The target is given first, then the design from which every change begins.

Target, the DUF2007 domain-containing protein from Halovibrio: MTQVVSATYNSTMQAVNAYDELISMDFPREKVFFDKDANVVKVIVPDPGQREAQEMLNRHEPVDVQITPYEE
Starting binder, a minibinder of 77 residues: MSEKDKRALRKNFDWLVRRFKSFVKNIPSKVTESDIKIFEAFKNSYKAVMKSGSEEDLEKIRAYKRRFLRIISRLSQ

Here is the predicted structure of the unmutated complex.
Amino acid sequence: MTQVVSATYNSTMQAVNAYDELISMDFPREKVFFDKDANVVKVIVPDPGQREAQEMLNRHEPVDVQITPYEE
Amino acid sequence: MSEKDKRALRKNFDWLVRRFKSFVKNIPSKVTESDIKIFEAFKNSYKAVMKSGSEEDLEKIRAYKRRFLRIISRLSQ
């Protein structure tokens, strides 16, 4: 099962730091999305990768994290 | 650069430095001279952006951080 892990941050720097970590730690760039204006970072992961994605996103102190099923 | 941004950058920097120093202590045979040079460049870029706050220095630290993160990823294996 593939899921979307979406994190919202209080500052652009926090969001940038989370994004940079994800794309540097073997998450494919096409599966990582950054909405700079909203300070939201999203990553599409299969279930085995969900825990690592959450740990990386949470490291940067998000104000909200949502996990939803992946849909087109 | 806002105070919130400085705090976020400092926390991220401190965590990465501690993690790299842990690798140097625990698995020194895996740490290369090139790794150390990149670590020093990353530290210098941090000092620069914390002093200037400029967009140019922000772009520089992001580039050095990406290179440094790849080292951390490799050492974490």

Structures and outcomes alike in this account come from computation; nothing here has been measured at the bench. The site on the target is mostly one helical stretch, from Thr12 to Ser24, with loop residues Asn10, Ser11 and Met25 at its ends and Arg29, Arg59, His60 and Glu61 nearby. It mixes greasy side chains (Met13, Val16, Ile23, Met25) with acidic ones (Asp20, Glu21, Glu61) and two arginines. The binder meets it with helices 1 and 3. In the starting model, helix 1 places Asp5 and Ala8 against target Met13, Lys11 in a salt bridge with Glu61, Asn12 against Asn17 and Trp15 against Arg59. On helix 3, Arg62 and Lys65 both form salt bridges with Asp20, Arg62 also touches Val16, Lys65 hydrogen-bonds to Asn17, and Leu69, Ile72 and Ser73 cover Asp20, Ser24 and Met25. Each candidate below carries two swaps and is compared with the reference, the best design so far.

The first candidate carries D5H + R62Y, and its predicted affinity falls, so the starting design remains the reference. Asp5 sits on helix 1 against Met13; Arg62, on helix 3, lies along Val16 and pairs with Asp20. The model of the variant is too uncertain to show what replaces these contacts. Tyrosine has no positive charge to offer Asp20, which may be part of the cost, but the two swaps cannot be separated.

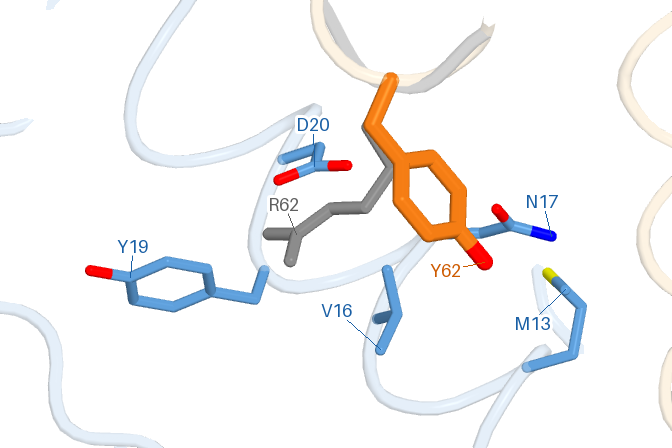
R62Y in close-up, with the old side chain gray, the new one orange and target residues Met13, Val16, Asn17, Tyr19 and Asp20 blue; the variant is laid onto the earlier design's pose. The close-ups each come from a single predicted structure, whose polar contacts are dashed; only those that persist from model to model count as bonds in the text.

The next candidate combines F23L + K65Y. Predicted affinity rises sharply, and both swaps are carried forward. Residue 23 has no steady contact with the target before or after. At position 65, the lysine's salt bridge with Asp20 disappears, while the new tyrosine lies against Asn17 and Asp20 and hydrogen-bonds to the backbone of Asn17. Neighbouring Arg66 now forms a salt bridge with Asp20, and Asn12 exchanges its packing on Asn17 for a hydrogen bond to Arg59. A plausible reading is that the aromatic ring adds contact area while Arg66 keeps Asp20 paired, though F23L may contribute in ways the contacts do not show.

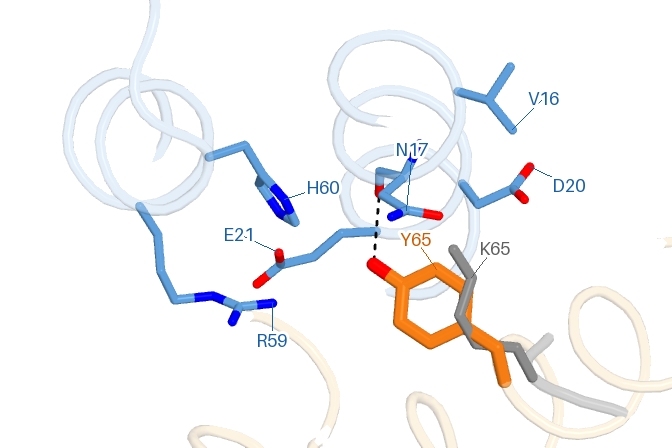
K65Y in close-up, with target residues Asn17, Asp20, Arg59 and His60 among those drawn.

L9Q + L69I follows, on helices 1 and 3. The modelled interaction gets stronger, and this pair too joins the reference. Gln9 still covers Met13, as the leucine did, and adds a hydrogen bond to Asn17; Ile69 keeps its predecessor's contacts with Glu21, Ser24 and Met25. Elsewhere, Lys4 gains a hydrogen bond to Asn10, and Asp5 gains one to Ser11 and another to the backbone of Met13. The polar amide of Gln9 probably suits Asn17 better than a leucine could, but the pair was only tested together.

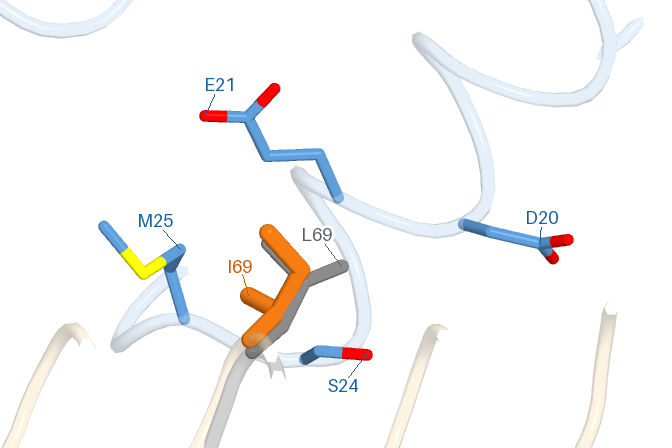
L69I in close-up, beside target residues Asp20, Glu21, Ser24 and Met25.

With A8D + R70N, the change is predicted to be strongly harmful, and the reference stands. Ala8 had rested on Gln14 and Arg70 on Ser24. In the variant the binder adopts a different pose, with Asp8 only grazing Met1 and Asn70 turned to the binder's own Arg51. Because the whole arrangement moves, the loss cannot be pinned on either residue; a larger, charged side chain in place of a small alanine is one possible cause.

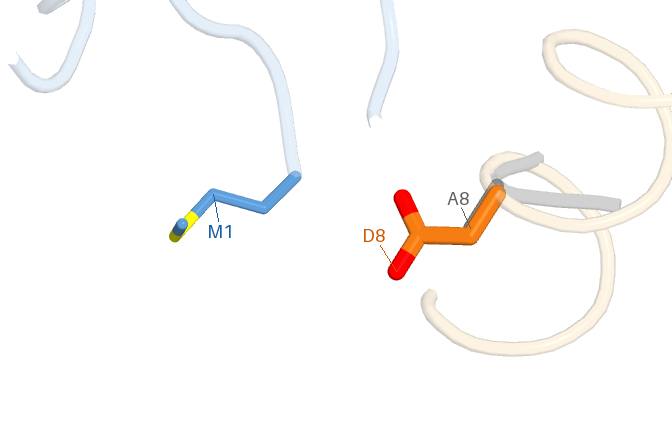
A8D in close-up, the old binder laid onto the new pose, with target residue Met1 drawn.

R70N returns in the next candidate, now beside a helix 1 swap: L16F + R70N. Predicted affinity again falls far, and neither swap is kept. Leu16 had made only slight contact with Arg59, and Phe16 makes equally slight contact with Glu21. Asn70 retains just a trace of the arginine's packing on Ser24, perhaps because it is shorter. Ala8 and Leu58 gain contact with Met13, yet Asp5 loses its hydrogen bond to that residue's backbone. These modest shifts do not fully account for so large a drop.

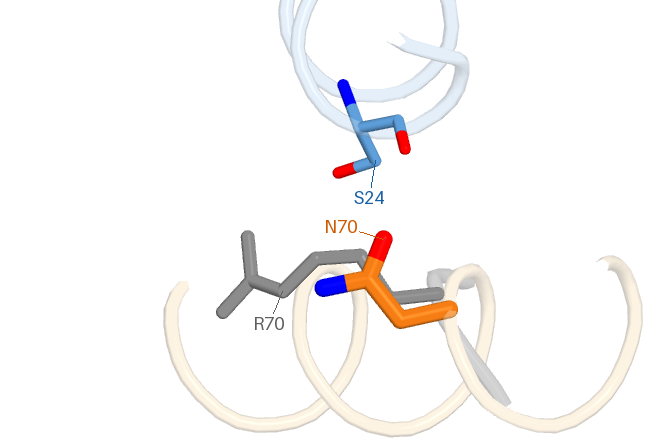
R70N in close-up, with target residue Ser24 drawn.

Y65L + R66I changes two neighbours on helix 3 to greasy residues, and the modelled interaction becomes much weaker. The reference keeps Tyr65, with its hydrogen bond to the backbone of Asn17, and Arg66, which packs on Asp20 and Ile23 and pairs with Asp20. No reliable contacts can be read for the replacements. Neither can hydrogen-bond through its side chain or carry charge, which likely leaves Asn17 and Asp20 less well served.

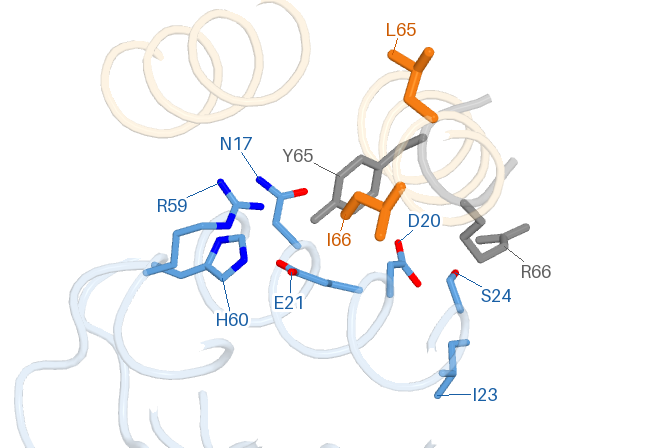
Y65L and R66I in close-up, laid onto the earlier design's pose, near target residues Asn17, Asp20, Ile23 and Ser24.

K11E + R66N is also predicted to be very harmful, and it is set aside. Lys11 had held a salt bridge with Glu61, and Arg66 one with Asp20. The binder settles in another pose, where neither new residue has a lasting contact with the target. Glu11 would bring negative charge towards an acidic residue, and Asn66 has no charge at all, so lost charge pairing is a reasonable inference for the pair.

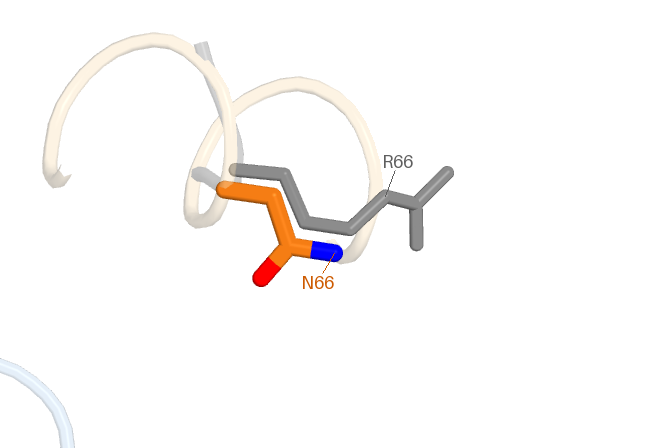
R66N in close-up, the old binder laid onto the new pose; no target residue is near enough to be drawn.

For R62H + R70Y, predicted affinity drops steeply, leaving the reference unchanged. Arg62 was touching Val16 and pairing with Asp20, and Arg70 was lying on Ser24. The variant's contacts cannot be modelled with any certainty. Histidine is shorter than arginine and often uncharged, so it may serve Asp20 less well; what Tyr70 contributes remains unclear.

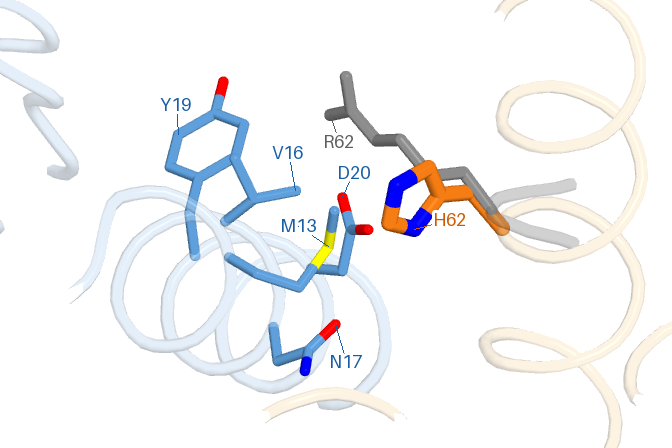
R62H in close-up, with target residues Met13, Val16, Asn17, Tyr19 and Asp20 drawn.

In R62L + Y65Q, both swaps again fall on helix 3, and the modelled interaction weakens greatly. The reference is retained. Leu62 moves to Met13, giving up Val16 and the salt bridge with Asp20. Gln65 still hydrogen-bonds to Asn17 but no longer packs on it or on Asp20. Asn12 loses its hydrogen bond to Arg59, and Ile69 its contacts with Glu21 and Met25. New contacts from Asn12, Leu58 and Gln77 do not make up the difference; the loss of a charge and an aromatic ring together may explain why.

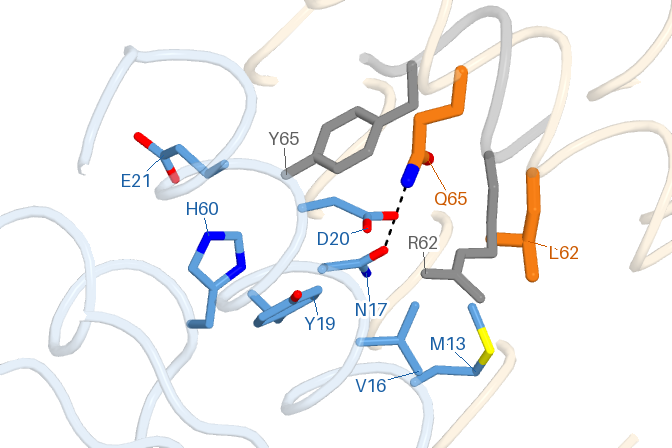
R62L and Y65Q in close-up, with target residues Met13, Val16, Asn17 and Asp20 among those drawn.

N12Q + Y65M pairs a helix 1 swap with one on helix 3. It is predicted to be severely damaging and is not adopted. Gln12 packs on Asn17 but gives up the hydrogen bond that Asn12 made to Arg59. Met65 makes only faint contact with Asn17, and the tyrosine's hydrogen bond to the backbone there is gone. Methionine is greasy and flexible, and its side chain is a poor substitute for a polar aromatic one, a likely part of the loss.

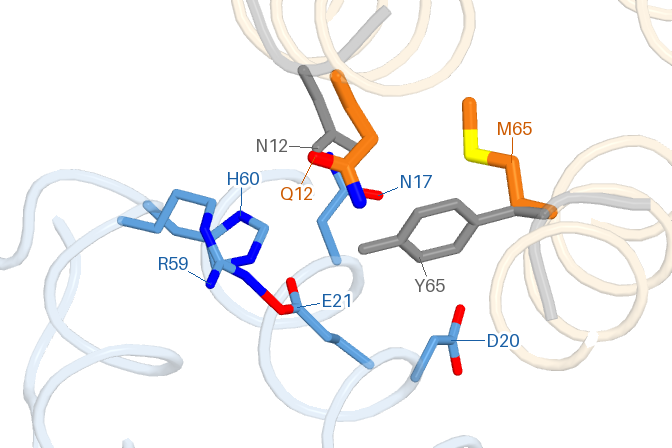
N12Q and Y65M in close-up, near target residues Asn17, Asp20, Glu21, Arg59 and His60.

Y65K + S73W restores the starting design's lysine at position 65 and places a large aromatic residue near the end of helix 3. Predicted affinity falls by a wide margin, and the reference holds. Lys65 hydrogen-bonds to Asn17 but loses the tyrosine's packing on Asn17 and Asp20. Trp73 reaches Asp26 as well as Met25, so it actually gains contact. On helix 1, however, the hydrogen bonds from Lys4 to Asn10 and from Asp5 to the backbone of Met13 are lost. The bulk of the tryptophan might disturb the fit, but the data do not separate it from Y65K.

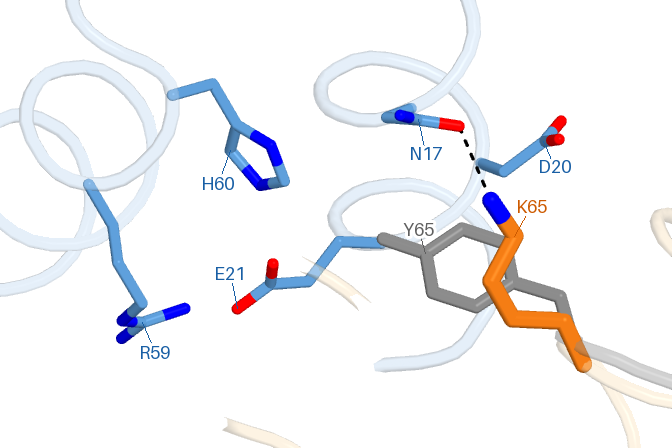
Y65K in close-up, with target residues Asn17, Asp20, Glu21, Arg59 and His60 drawn.

The candidate with Q9L + R62P fares much worse in the prediction, and the reference goes on as before. Gln9 had covered Met13 and hydrogen-bonded to Asn17; Arg62 had its usual place at Val16 and Asp20. The variant gives no dependable picture of either new residue. Proline commonly disrupts a helix and carries no charge, so it is a natural suspect, though Leu9 also gives up a polar group.

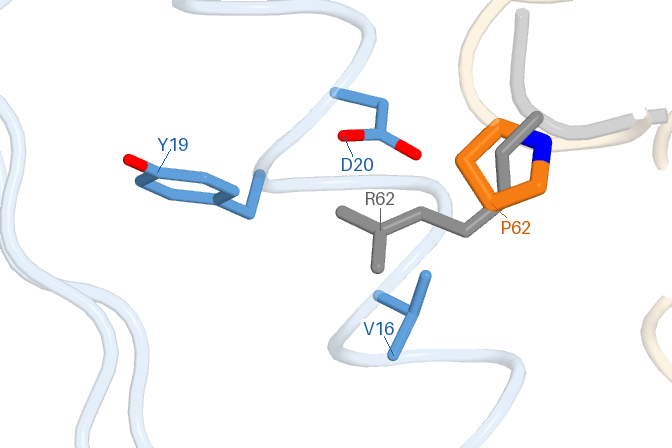
R62P in close-up, laid onto the earlier design's pose, with target residues Val16, Tyr19 and Asp20 drawn.

D5V + R62K keeps a positive charge at position 62, yet predicted affinity still falls heavily. Nothing is carried forward. Asp5 had hydrogen-bonded to Ser11 and to the backbone of Met13, and valine's side chain can do neither. The placement of both new residues is uncertain, so whether Lys62 still reaches Asp20 is unknown. The lost hydrogen bonds offer the simplest inference.

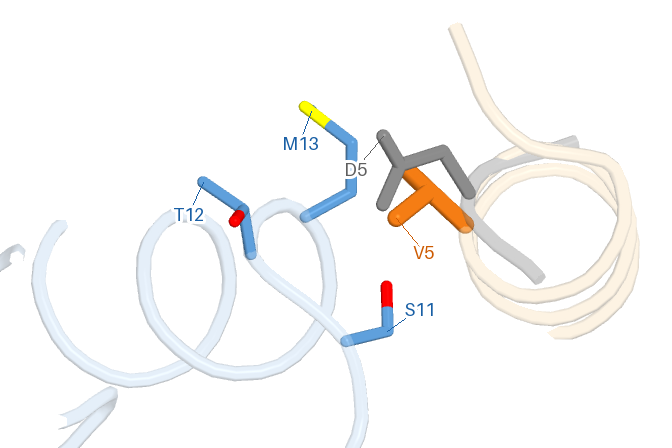
D5V in close-up, laid onto the earlier design's pose, with target residues Ser11, Thr12 and Met13 drawn.

Next comes R62L + R66F, which removes two arginines from helix 3. The pair is predicted to be highly detrimental, and the reference is kept. Both arginines had formed salt bridges with Asp20, and no trustworthy contacts emerge for Leu62 or Phe66. With neither replacement charged, Asp20 probably loses its partners.

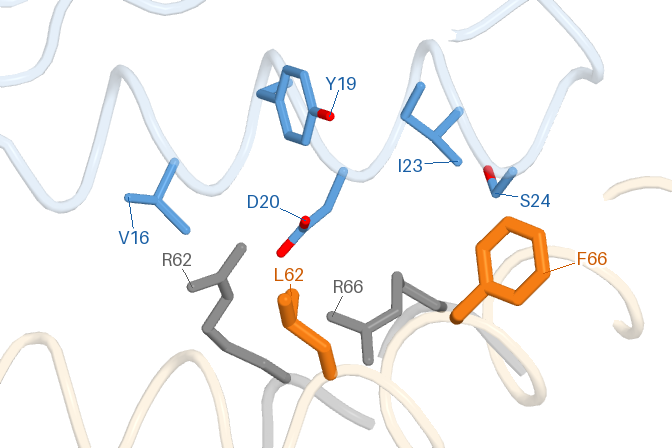
R62L and R66F in close-up, with target residues Val16, Tyr19, Asp20, Ile23 and Ser24 drawn.

V49F + I61H lies away from the contact surface, on helices 2 and 3. Predicted affinity rises, and both swaps enter the reference. Neither position has a steady contact with the target before or after. The gains appear elsewhere: Asp5 adds a hydrogen bond to the backbone of Thr12, Asn12 packs on Asn17 again, and Leu58 reaches Met13. The swaps may act indirectly, through the binder's own packing, but the contacts do not establish how.

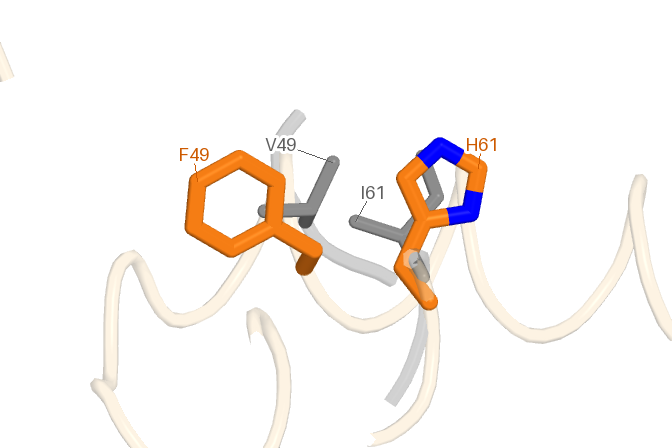
V49F and I61H in close-up; no target residue is near enough to be drawn.

Y65Q + R66E is tried on this updated reference, and the modelled interaction weakens severely. The swaps are dropped. Gln65 barely meets Asn17 and Asp20, and Glu66 shifts to Ser24, abandoning Asp20 and Ile23. Asn12 loses its hydrogen bond to Arg59, while Arg70 gains a salt bridge with Asp26. A negative side chain at position 66 would be expected to repel Asp20 where arginine attracts it.

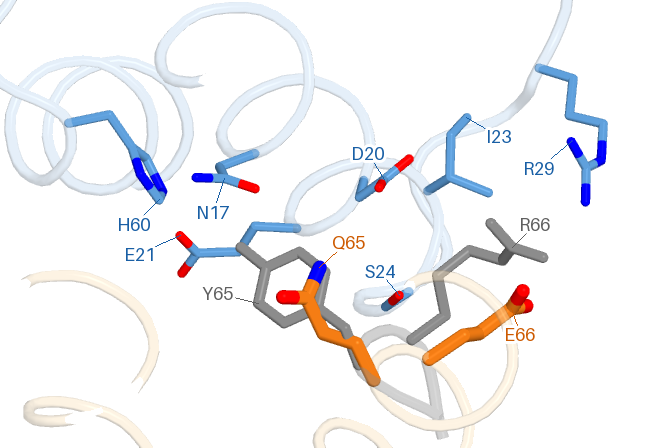
Y65Q and R66E in close-up, with target residues Asn17, Asp20, Ile23 and Ser24 among those drawn.

Finally, R62M + R70M lowers predicted affinity, plainly but less drastically than many earlier pairs, and the reference is unchanged. Met62 still packs on Asp20 but has no charge to pair with it, and it leaves Val16. Met70 stays on Ser24, as the arginine did, while removing a like charge close to target Arg29. Arg66 loses its contact with Ile23. Losing the salt bridge at position 62 may outweigh any relief at position 70.

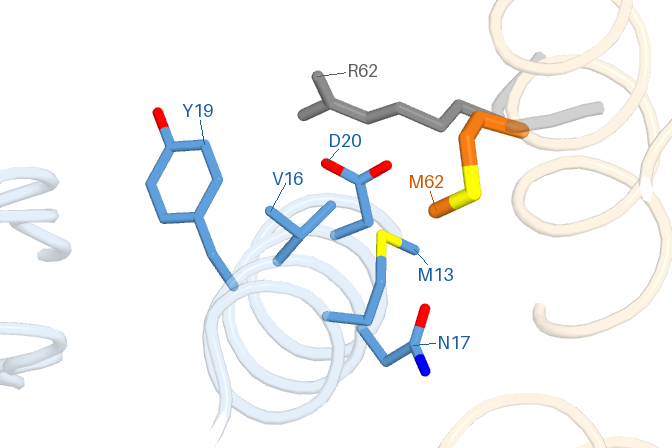
R62M in close-up, with target residues Met13, Val16, Asn17, Tyr19 and Asp20 drawn.

The best design overall is therefore the starting binder with F23L, K65Y, L9Q, L69I, V49F and I61H, and its predicted affinity is far above the start.

Final binder: MSEKDKRAQRKNFDWLVRRFKSLVKNIPSKVTESDIKIFEAFKNSYKAFMKSGSEEDLEKHRAYYRRFIRIISRLSQ

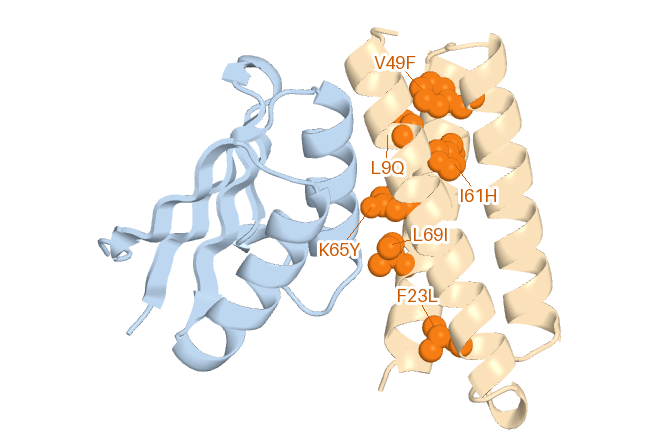
The whole final complex, with the target pale blue, the binder pale orange and the side chains that differ from the start shown as orange spheres.

Taken together, the predictions favor a binder that answers Asp20 with positive charge and Asn17 with polar groups. Arginine at positions 62 and 66 supplies the charge. Every replacement tried at either position lowers predicted affinity, including lysine at 62, although each came with a second swap. Position 65 favors tyrosine, which combines an aromatic surface with a hydrogen bond to the backbone of Asn17; leucine, glutamine, methionine and lysine all accompany large losses there.

On helix 1, the predictions favor a small polar or acidic residue at position 5, where aspartate hydrogen-bonds around Ser11 to Met13, and glutamine at position 9, which covers Met13 and reaches Asn17. Lysine at 11 suits Glu61, and asparagine at 12 serves Asn17 and Arg59. Position 69 accepts isoleucine against Glu21 and Ser24. Arginine at 70 is best left alone, though its role is less clear, since it also sits near Arg29.

What to avoid is negative or purely greasy side chains facing Asp20, negative charge opposite Glu61, and, more tentatively, added bulk or charge at positions 8, 16 and 73. Residues away from the interface also deserve attention: V49F + I61H is predicted to help without touching the target. Since all swaps came in pairs, each of these single-position lessons remains an inference.